Side-chain changes in a minibinder against the PH domain of mouse Rho guanine nucleotide exchange factor 6

Target sequence: DIKTLGNVIFMSQVVMQHGACEEKEERYFLLFSSVLIMLSASPRMSGFMYQGKIPIAGMVVNRLDEIEGSDCMFEITGSTVERIVVHCNNNQDFQEWMEQLNRLTK

Starting binder sequence: GLLEIVKYIVKNKSPEEALRALRKLRRTGLYSYEELEATLRFLESKFDELMRAGDRSSEGLQEKLFYALIVFIIQEAIEDYLRRHQ

All structures and binding effects described here were computed, and none was measured in an experiment.

1. The starting binder served as the first reference, the best design so far, and received E37T, R41L and Q75L. On helix 3, Glu37 and Arg41 had only grazed target Ser46. On helix 4, Gln75 had rested against target Gly47 and Phe48, hydrogen-bonding to the latter's backbone. The combination was predicted to be severely damaging. No reliable bound arrangement emerged, perhaps partly because a leucine side chain cannot make that bond.

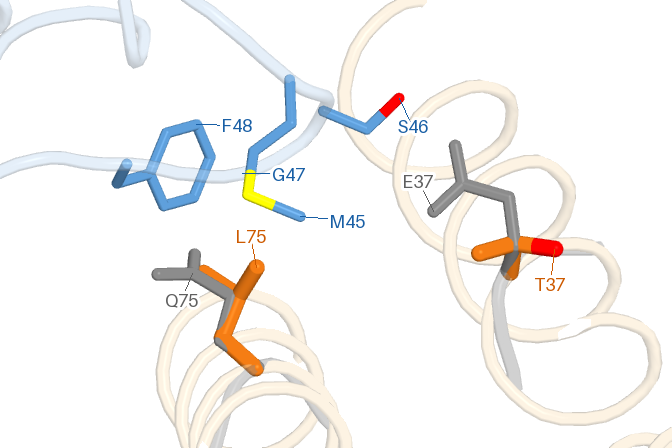
Q75L and E37T are overlaid near target Met45, Ser46, Gly47 and Phe48, with old side chains gray, new ones orange and target residues blue. Each close-up shows one of several predicted models, with close polar atoms joined by dashes; the description keeps to bonds found in a majority of the models.

2. F47I replaced a helix 3 ring that had lain against target Met11, Tyr28 and Phe48. This single change was predicted to be highly damaging, and the binder could not be placed with confidence. Isoleucine is also hydrophobic, so the site probably needed the reach and flat face of the ring.

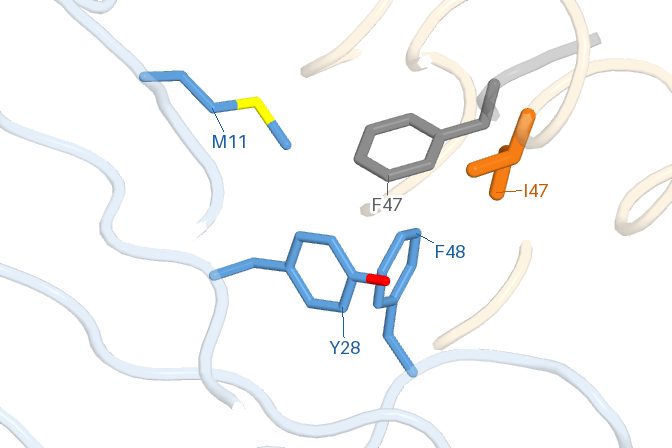
F47I is shown with target Met11, Tyr28 and Phe48.

3. The next design combined E44V, L61E and L65N. Binder Glu44 had touched target Ser46, Gly47 and Phe48, with a hydrogen bond to the Gly47 backbone. On helix 4, Leu61 had met target Phe10, and Leu65 target Val8 and Phe32. The predicted effect was very damaging, leaving no trustworthy complex. Polar groups facing a hydrophobic surface, or the loss of the hydrogen bond, could have been responsible.

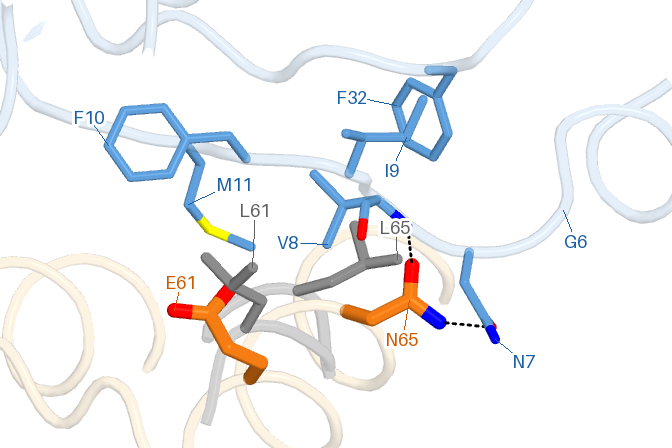
L65N and L61E appear beside target Val8, Phe10 and Phe32.

4. L65M alone altered the leucine that sat against target Val8 and Phe32. It was predicted to be strongly damaging. Methionine kept both partners and also reached target Ile2 and Leu30, so the contacts did not explain the result. Possibly the compact, branched leucine fitted better than a flexible chain.

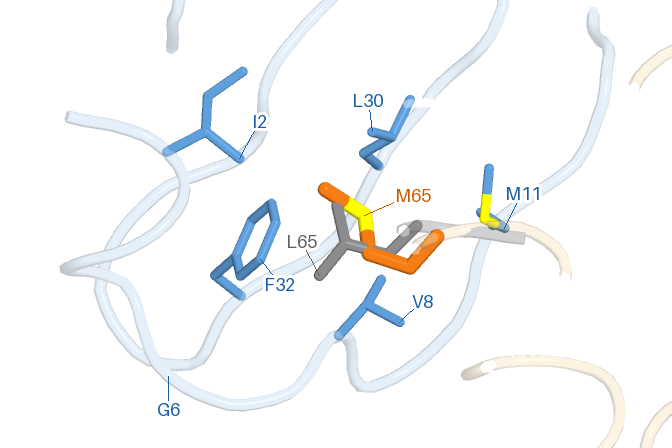
L65M is drawn among target Ile2, Val8, Leu30 and Phe32.

5. L40H, E44A and Q62F came together. Binder Leu40 and Glu44 had both contacted the target loop at Ser46 and Gly47, while Gln62 had touched target Asn7 and hydrogen-bonded to the Val8 backbone. The set was predicted to be severely damaging, and the binder's placement became uncertain. Removing side chains that bonded to the target backbone was a plausible cause, though no change was isolated.

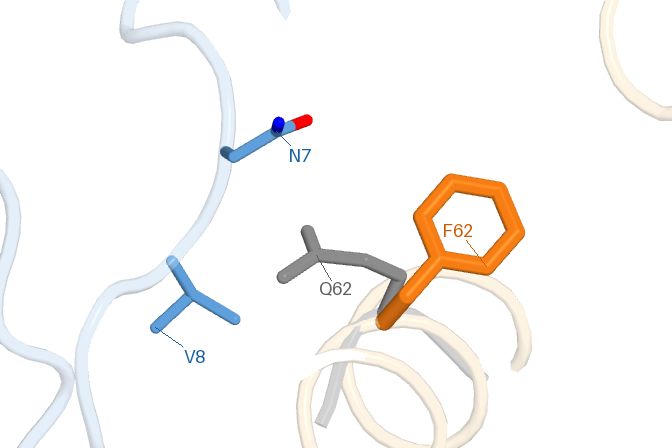
Q62F is overlaid beside target Asn7 and Val8.

6. A68I enlarged a helix 4 alanine that had only brushed target Phe48. The change was predicted to be highly advantageous, and this design became the reference. Ile68 reached target Met11, Leu30, Leu39 and Phe48, apparently filling a hydrophobic hollow among the strands. Nearby contacts shifted too: binder Glu44 gained a hydrogen bond to target Ser46, while binder Phe47 lost touch with target Met11.

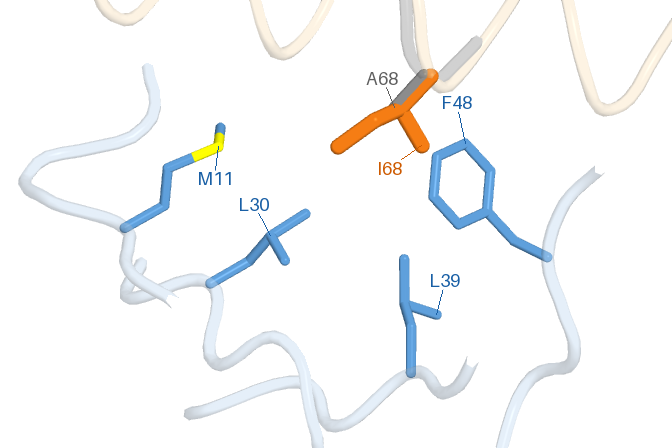
A68I is shown with target Met11, Leu30, Leu39 and Phe48.

7. R23D, L61N and I68L were made on this new reference. Arg23, on helix 2, had sat near the similarly charged target Lys3, Leu61 against target Phe10, and Ile68 in the hollow. Together they were predicted to be tolerated, with no gain, so Ile68 stayed. Asp23 made no lasting contact, and Asn61 touched Phe10 while hydrogen-bonding to the target Ile9 backbone. Leu68 retained all its position's partners but Met11, which binder Phe47 regained, suggesting that either aliphatic side chain could serve.

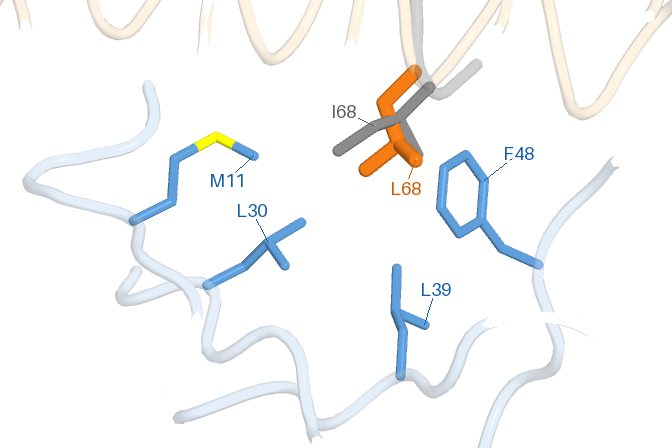
I68L appears among target Met11, Leu30, Leu39 and Phe48.

8. Another design carried R41V, M51E and Q62A. Arg41 had skimmed target Ser46, Met51 on helix 3 had leaned on target Ser12 and Tyr28, and Gln62 had bonded to the target Val8 backbone. The prediction was strongly damaging, with no dependable binding geometry. A charge beside Tyr28 or the missing glutamine amide might each have contributed.

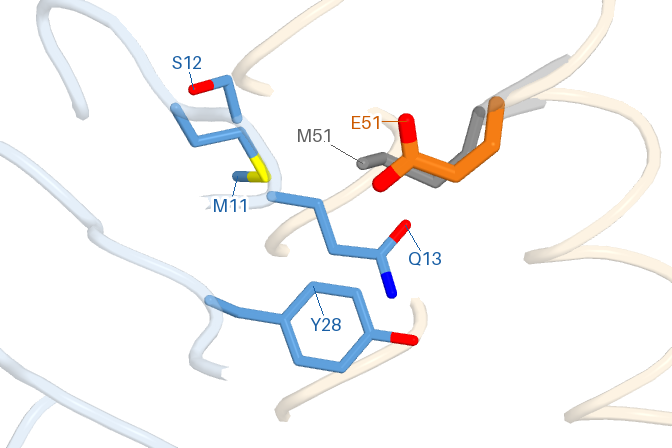
M51E is overlaid near target Met11, Ser12, Gln13 and Tyr28.

9. Y8D changed a helix 1 tyrosine that had no persistent contact with the target. It was predicted to be tolerated, leaving the reference in place. Aspartate made no such contact either, which probably explained why so different a side chain mattered so little.

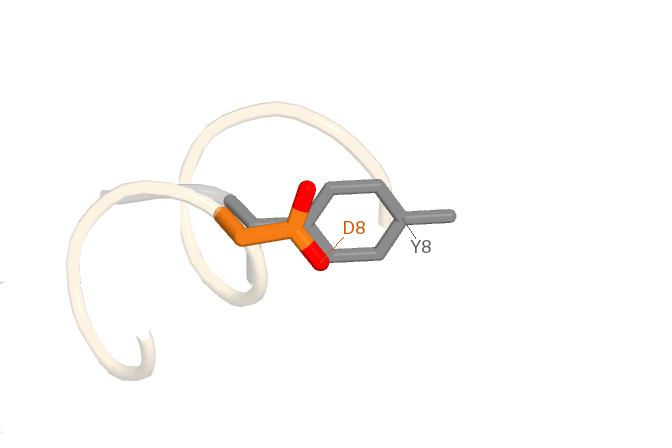
Y8D is shown with no target residue close enough to draw.

10. I78Y put a ring on helix 4 where isoleucine had touched target Met45. The change was predicted to be tolerated but neutral, and was not kept. Tyr78 still met Met45, although binder Leu40 slipped off target Ser46. This loop contact seemed to accept either bulky side chain.

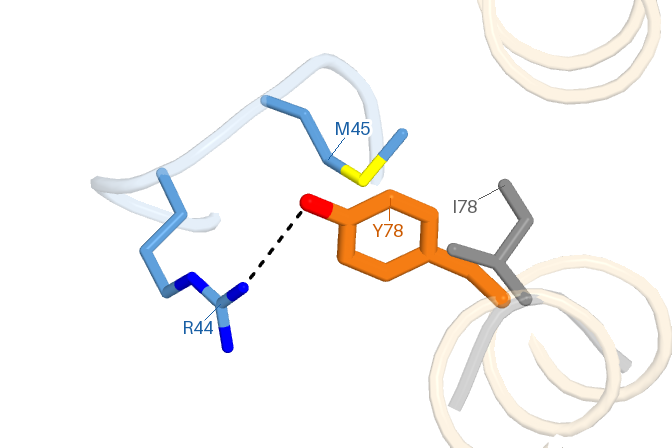
I78Y is drawn beside target Arg44 and Met45.

11. F47D, K64Q and E79D followed. Phe47 had contacted target Tyr28 and Phe48, Lys64 had lain along target Met11, and Glu79 had lacked a stable partner. This design was predicted to be very damaging to binding. The binder sat differently on the target, and none of the new residues held a contact. Putting a charge in place of the ring was a likely contributor, given the result with F47I.

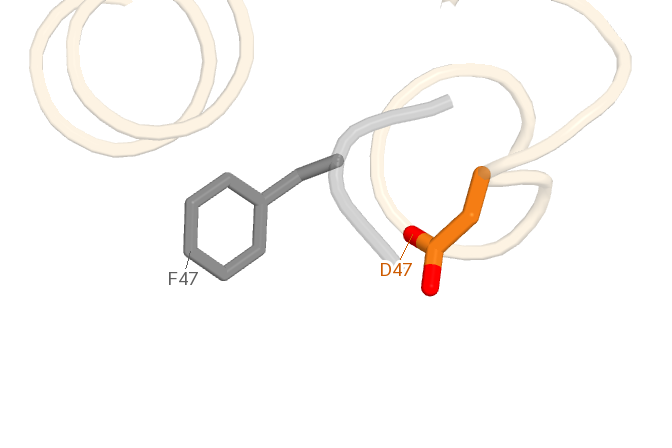
F47D is shown in an overlay of the two binders, with no target residue drawn.

12. R56K altered a binder loop residue that had touched target Gln92 and formed a salt bridge with target Asp93. The swap was predicted to be tolerated, on a par with the reference, which kept arginine. Lysine preserved both interactions and also touched target Phe10, so either positive side chain appeared adequate.

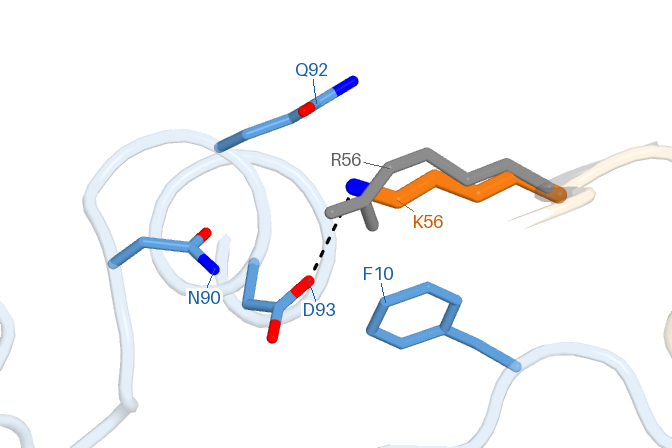
R56K appears with target Phe10, Asn90, Gln92 and Asp93.

13. L65V, F72Y and Q75R all fell on helix 4. Leu65 had contacted target Val8 and Phe32, Phe72 target Leu39 and Phe48, and Gln75 had bonded to the Phe48 backbone. The trio was predicted to be damaging. Val65 lost Phe32 and Tyr72 lost Leu39, while Tyr72 and Arg75 bonded to the backbones of target Phe48 and Gly47, respectively. Binder Glu44 also lost its hydrogen bonds. The new polar contacts apparently did not repay these losses.

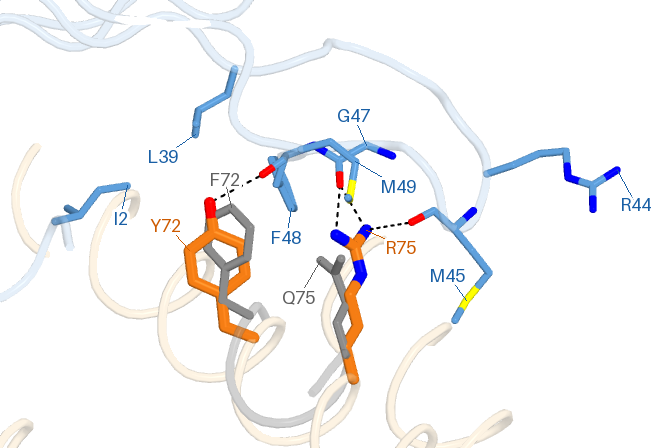
Q75R and F72Y are shown near target Leu39, Met45, Gly47 and Phe48.

14. E79D, now alone, shortened a helix 4 glutamate that had no regular target partner. It was predicted to be tolerated, without benefit, and was set aside. Asp79 likewise found no partner, suggesting that the damage in design 11 came from the other changes.

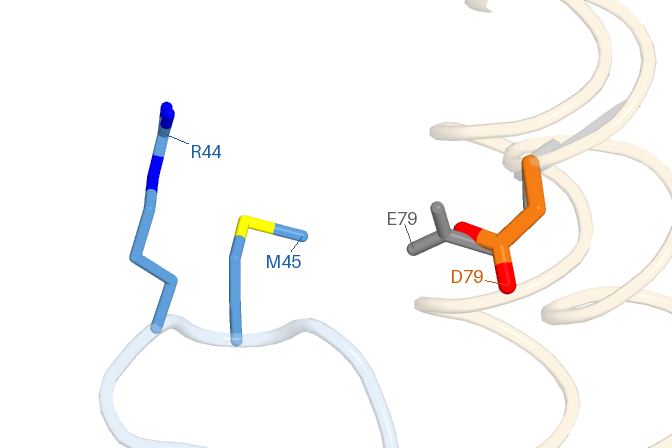
E79D is drawn near target Arg44 and Met45.

15. E79G removed that same unengaged side chain entirely. By prediction this was also tolerated, and the reference stood. Glycine made no lasting contact, and its tendency to loosen helices carried no evident cost here.

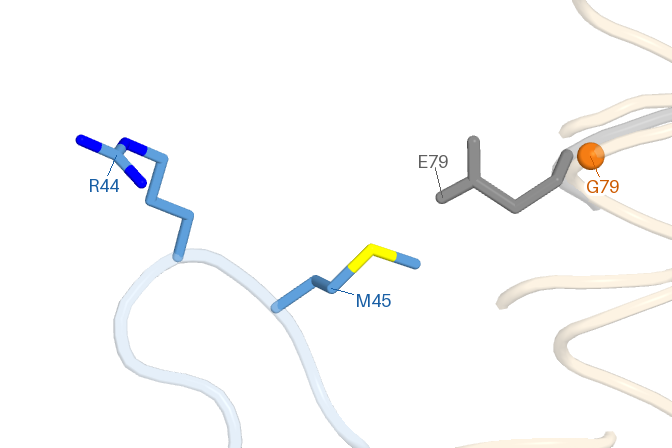
E79G is shown near target Arg44 and Met45.

16. Q62N shortened the glutamine that had touched target Asn7 and hydrogen-bonded to the Val8 backbone. The change was predicted to be damaging. Asn62 scarcely reached either residue, and the bond was gone. Since both side chains end in an amide, length was probably what mattered.

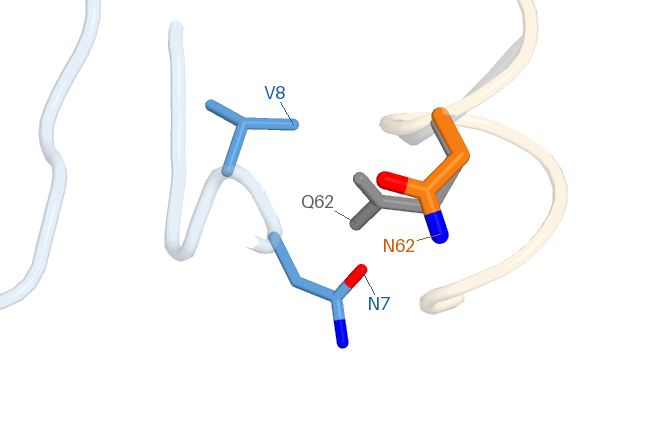
Q62N appears beside target Asn7 and Val8.

17. L61N by itself replaced the leucine lying on target Phe10. The predicted effect was neutral, so the change was tolerated but not carried forward. Asn61 gave up that packing and hydrogen-bonded to the target Ile9 backbone, perhaps an even trade.

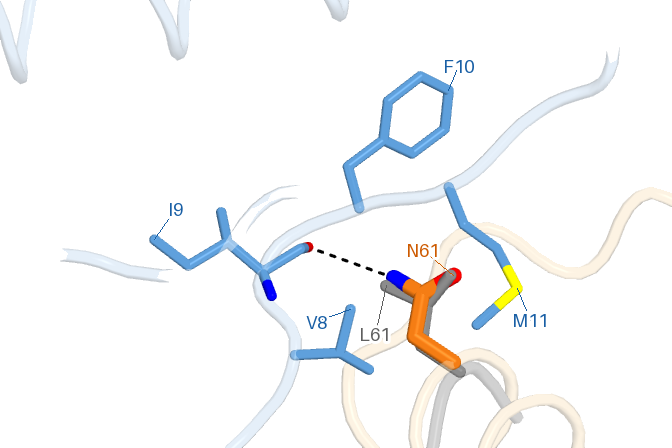
L61N is drawn with target Val8, Ile9, Phe10 and Met11.

18. R23E, E44R and I70A were combined. Arg23 had been near target Lys3, Glu44 had hydrogen-bonded to target Ser46 and the Gly47 backbone, and Ile70 on helix 4 had made no sustained contact. The set was predicted to be advantageous, and this design became the reference. Binder Arg44 kept the Gly47 bond, lay against Ser46 and Phe48, and added a hydrogen bond to target Tyr28. Glu23 just brushed Lys3, and Ala70 remained unengaged. Arginine's longer reach and relief of charge repulsion at position 23 may both have helped, but their shares could not be separated.

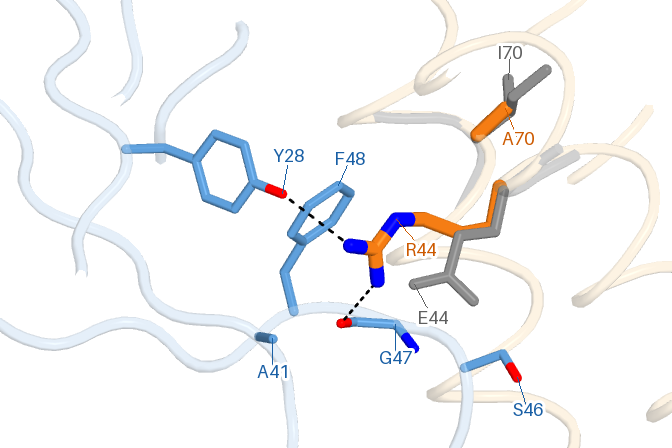
E44R and I70A are shown with target Tyr28, Ser46, Gly47 and Phe48.

19. E79N neutralized binder Glu79, which in this reference formed a salt bridge with the target's own Arg44. The change was predicted to be tolerated, with no improvement, and was not adopted. Asn79 only grazed target Met45, while binder Met51 gained contact with target Met11. The salt bridge therefore seemed dispensable.

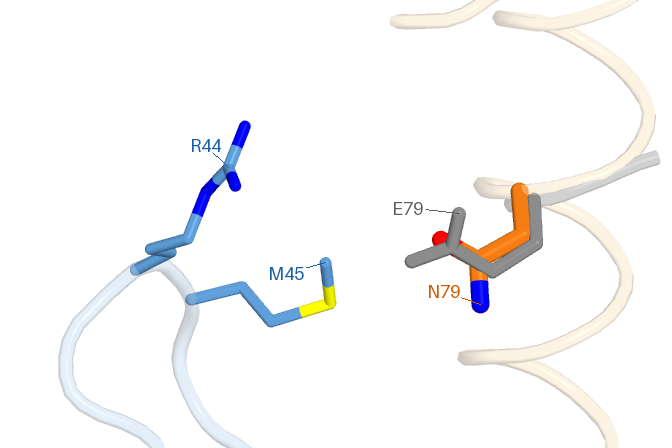
E79N appears beside target Arg44 and Met45.

Design 18 was the best overall. It carried R23E, E44R, A68I and I70A, had a confidently modelled interface, and was predicted to be far better than the starting binder.

Final binder sequence: GLLEIVKYIVKNKSPEEALRALEKLRRTGLYSYEELEATLRFLRSKFDELMRAGDRSSEGLQEKLFYILAVFIIQEAIEDYLRRHQ

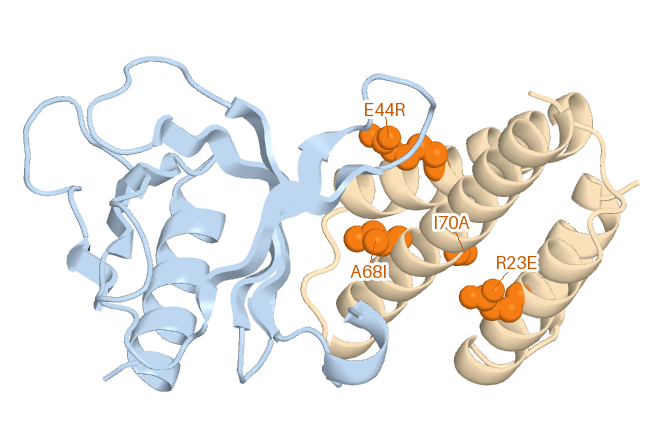
The whole final complex is shown with the target pale blue, the binder pale orange and the side chains that differ from the start as orange spheres.

Above all, the predictions favored close hydrophobic packing on the target strands around Met11, Leu30, Leu39 and Phe48. Binder position 68 did much better with isoleucine than alanine, and leucine served within one combination. Phenylalanine was preferred at 47, against target Tyr28 and Phe48, and leucine at 65, against target Val8 and Phe32. Binder Met51 and Phe72 extended this surface, although neither was changed alone.

Around that core, the predictions favored polar side chains long enough to reach the target backbone, most clearly Gln62. The best design also used binder Arg44 and Gln75 in this way and had no positive charge at 23, near target Lys3, though that evidence came only from combined changes. Either arginine or lysine at 56 paired with target Asp93, and binder positions 8, 61, 78 and 79 accepted the single changes tried. The things to avoid, by prediction, were removing the ring at 47, leaving only alanine at 68, shortening the side chain at 62, and replacing Leu65, even with a residue as similar as methionine.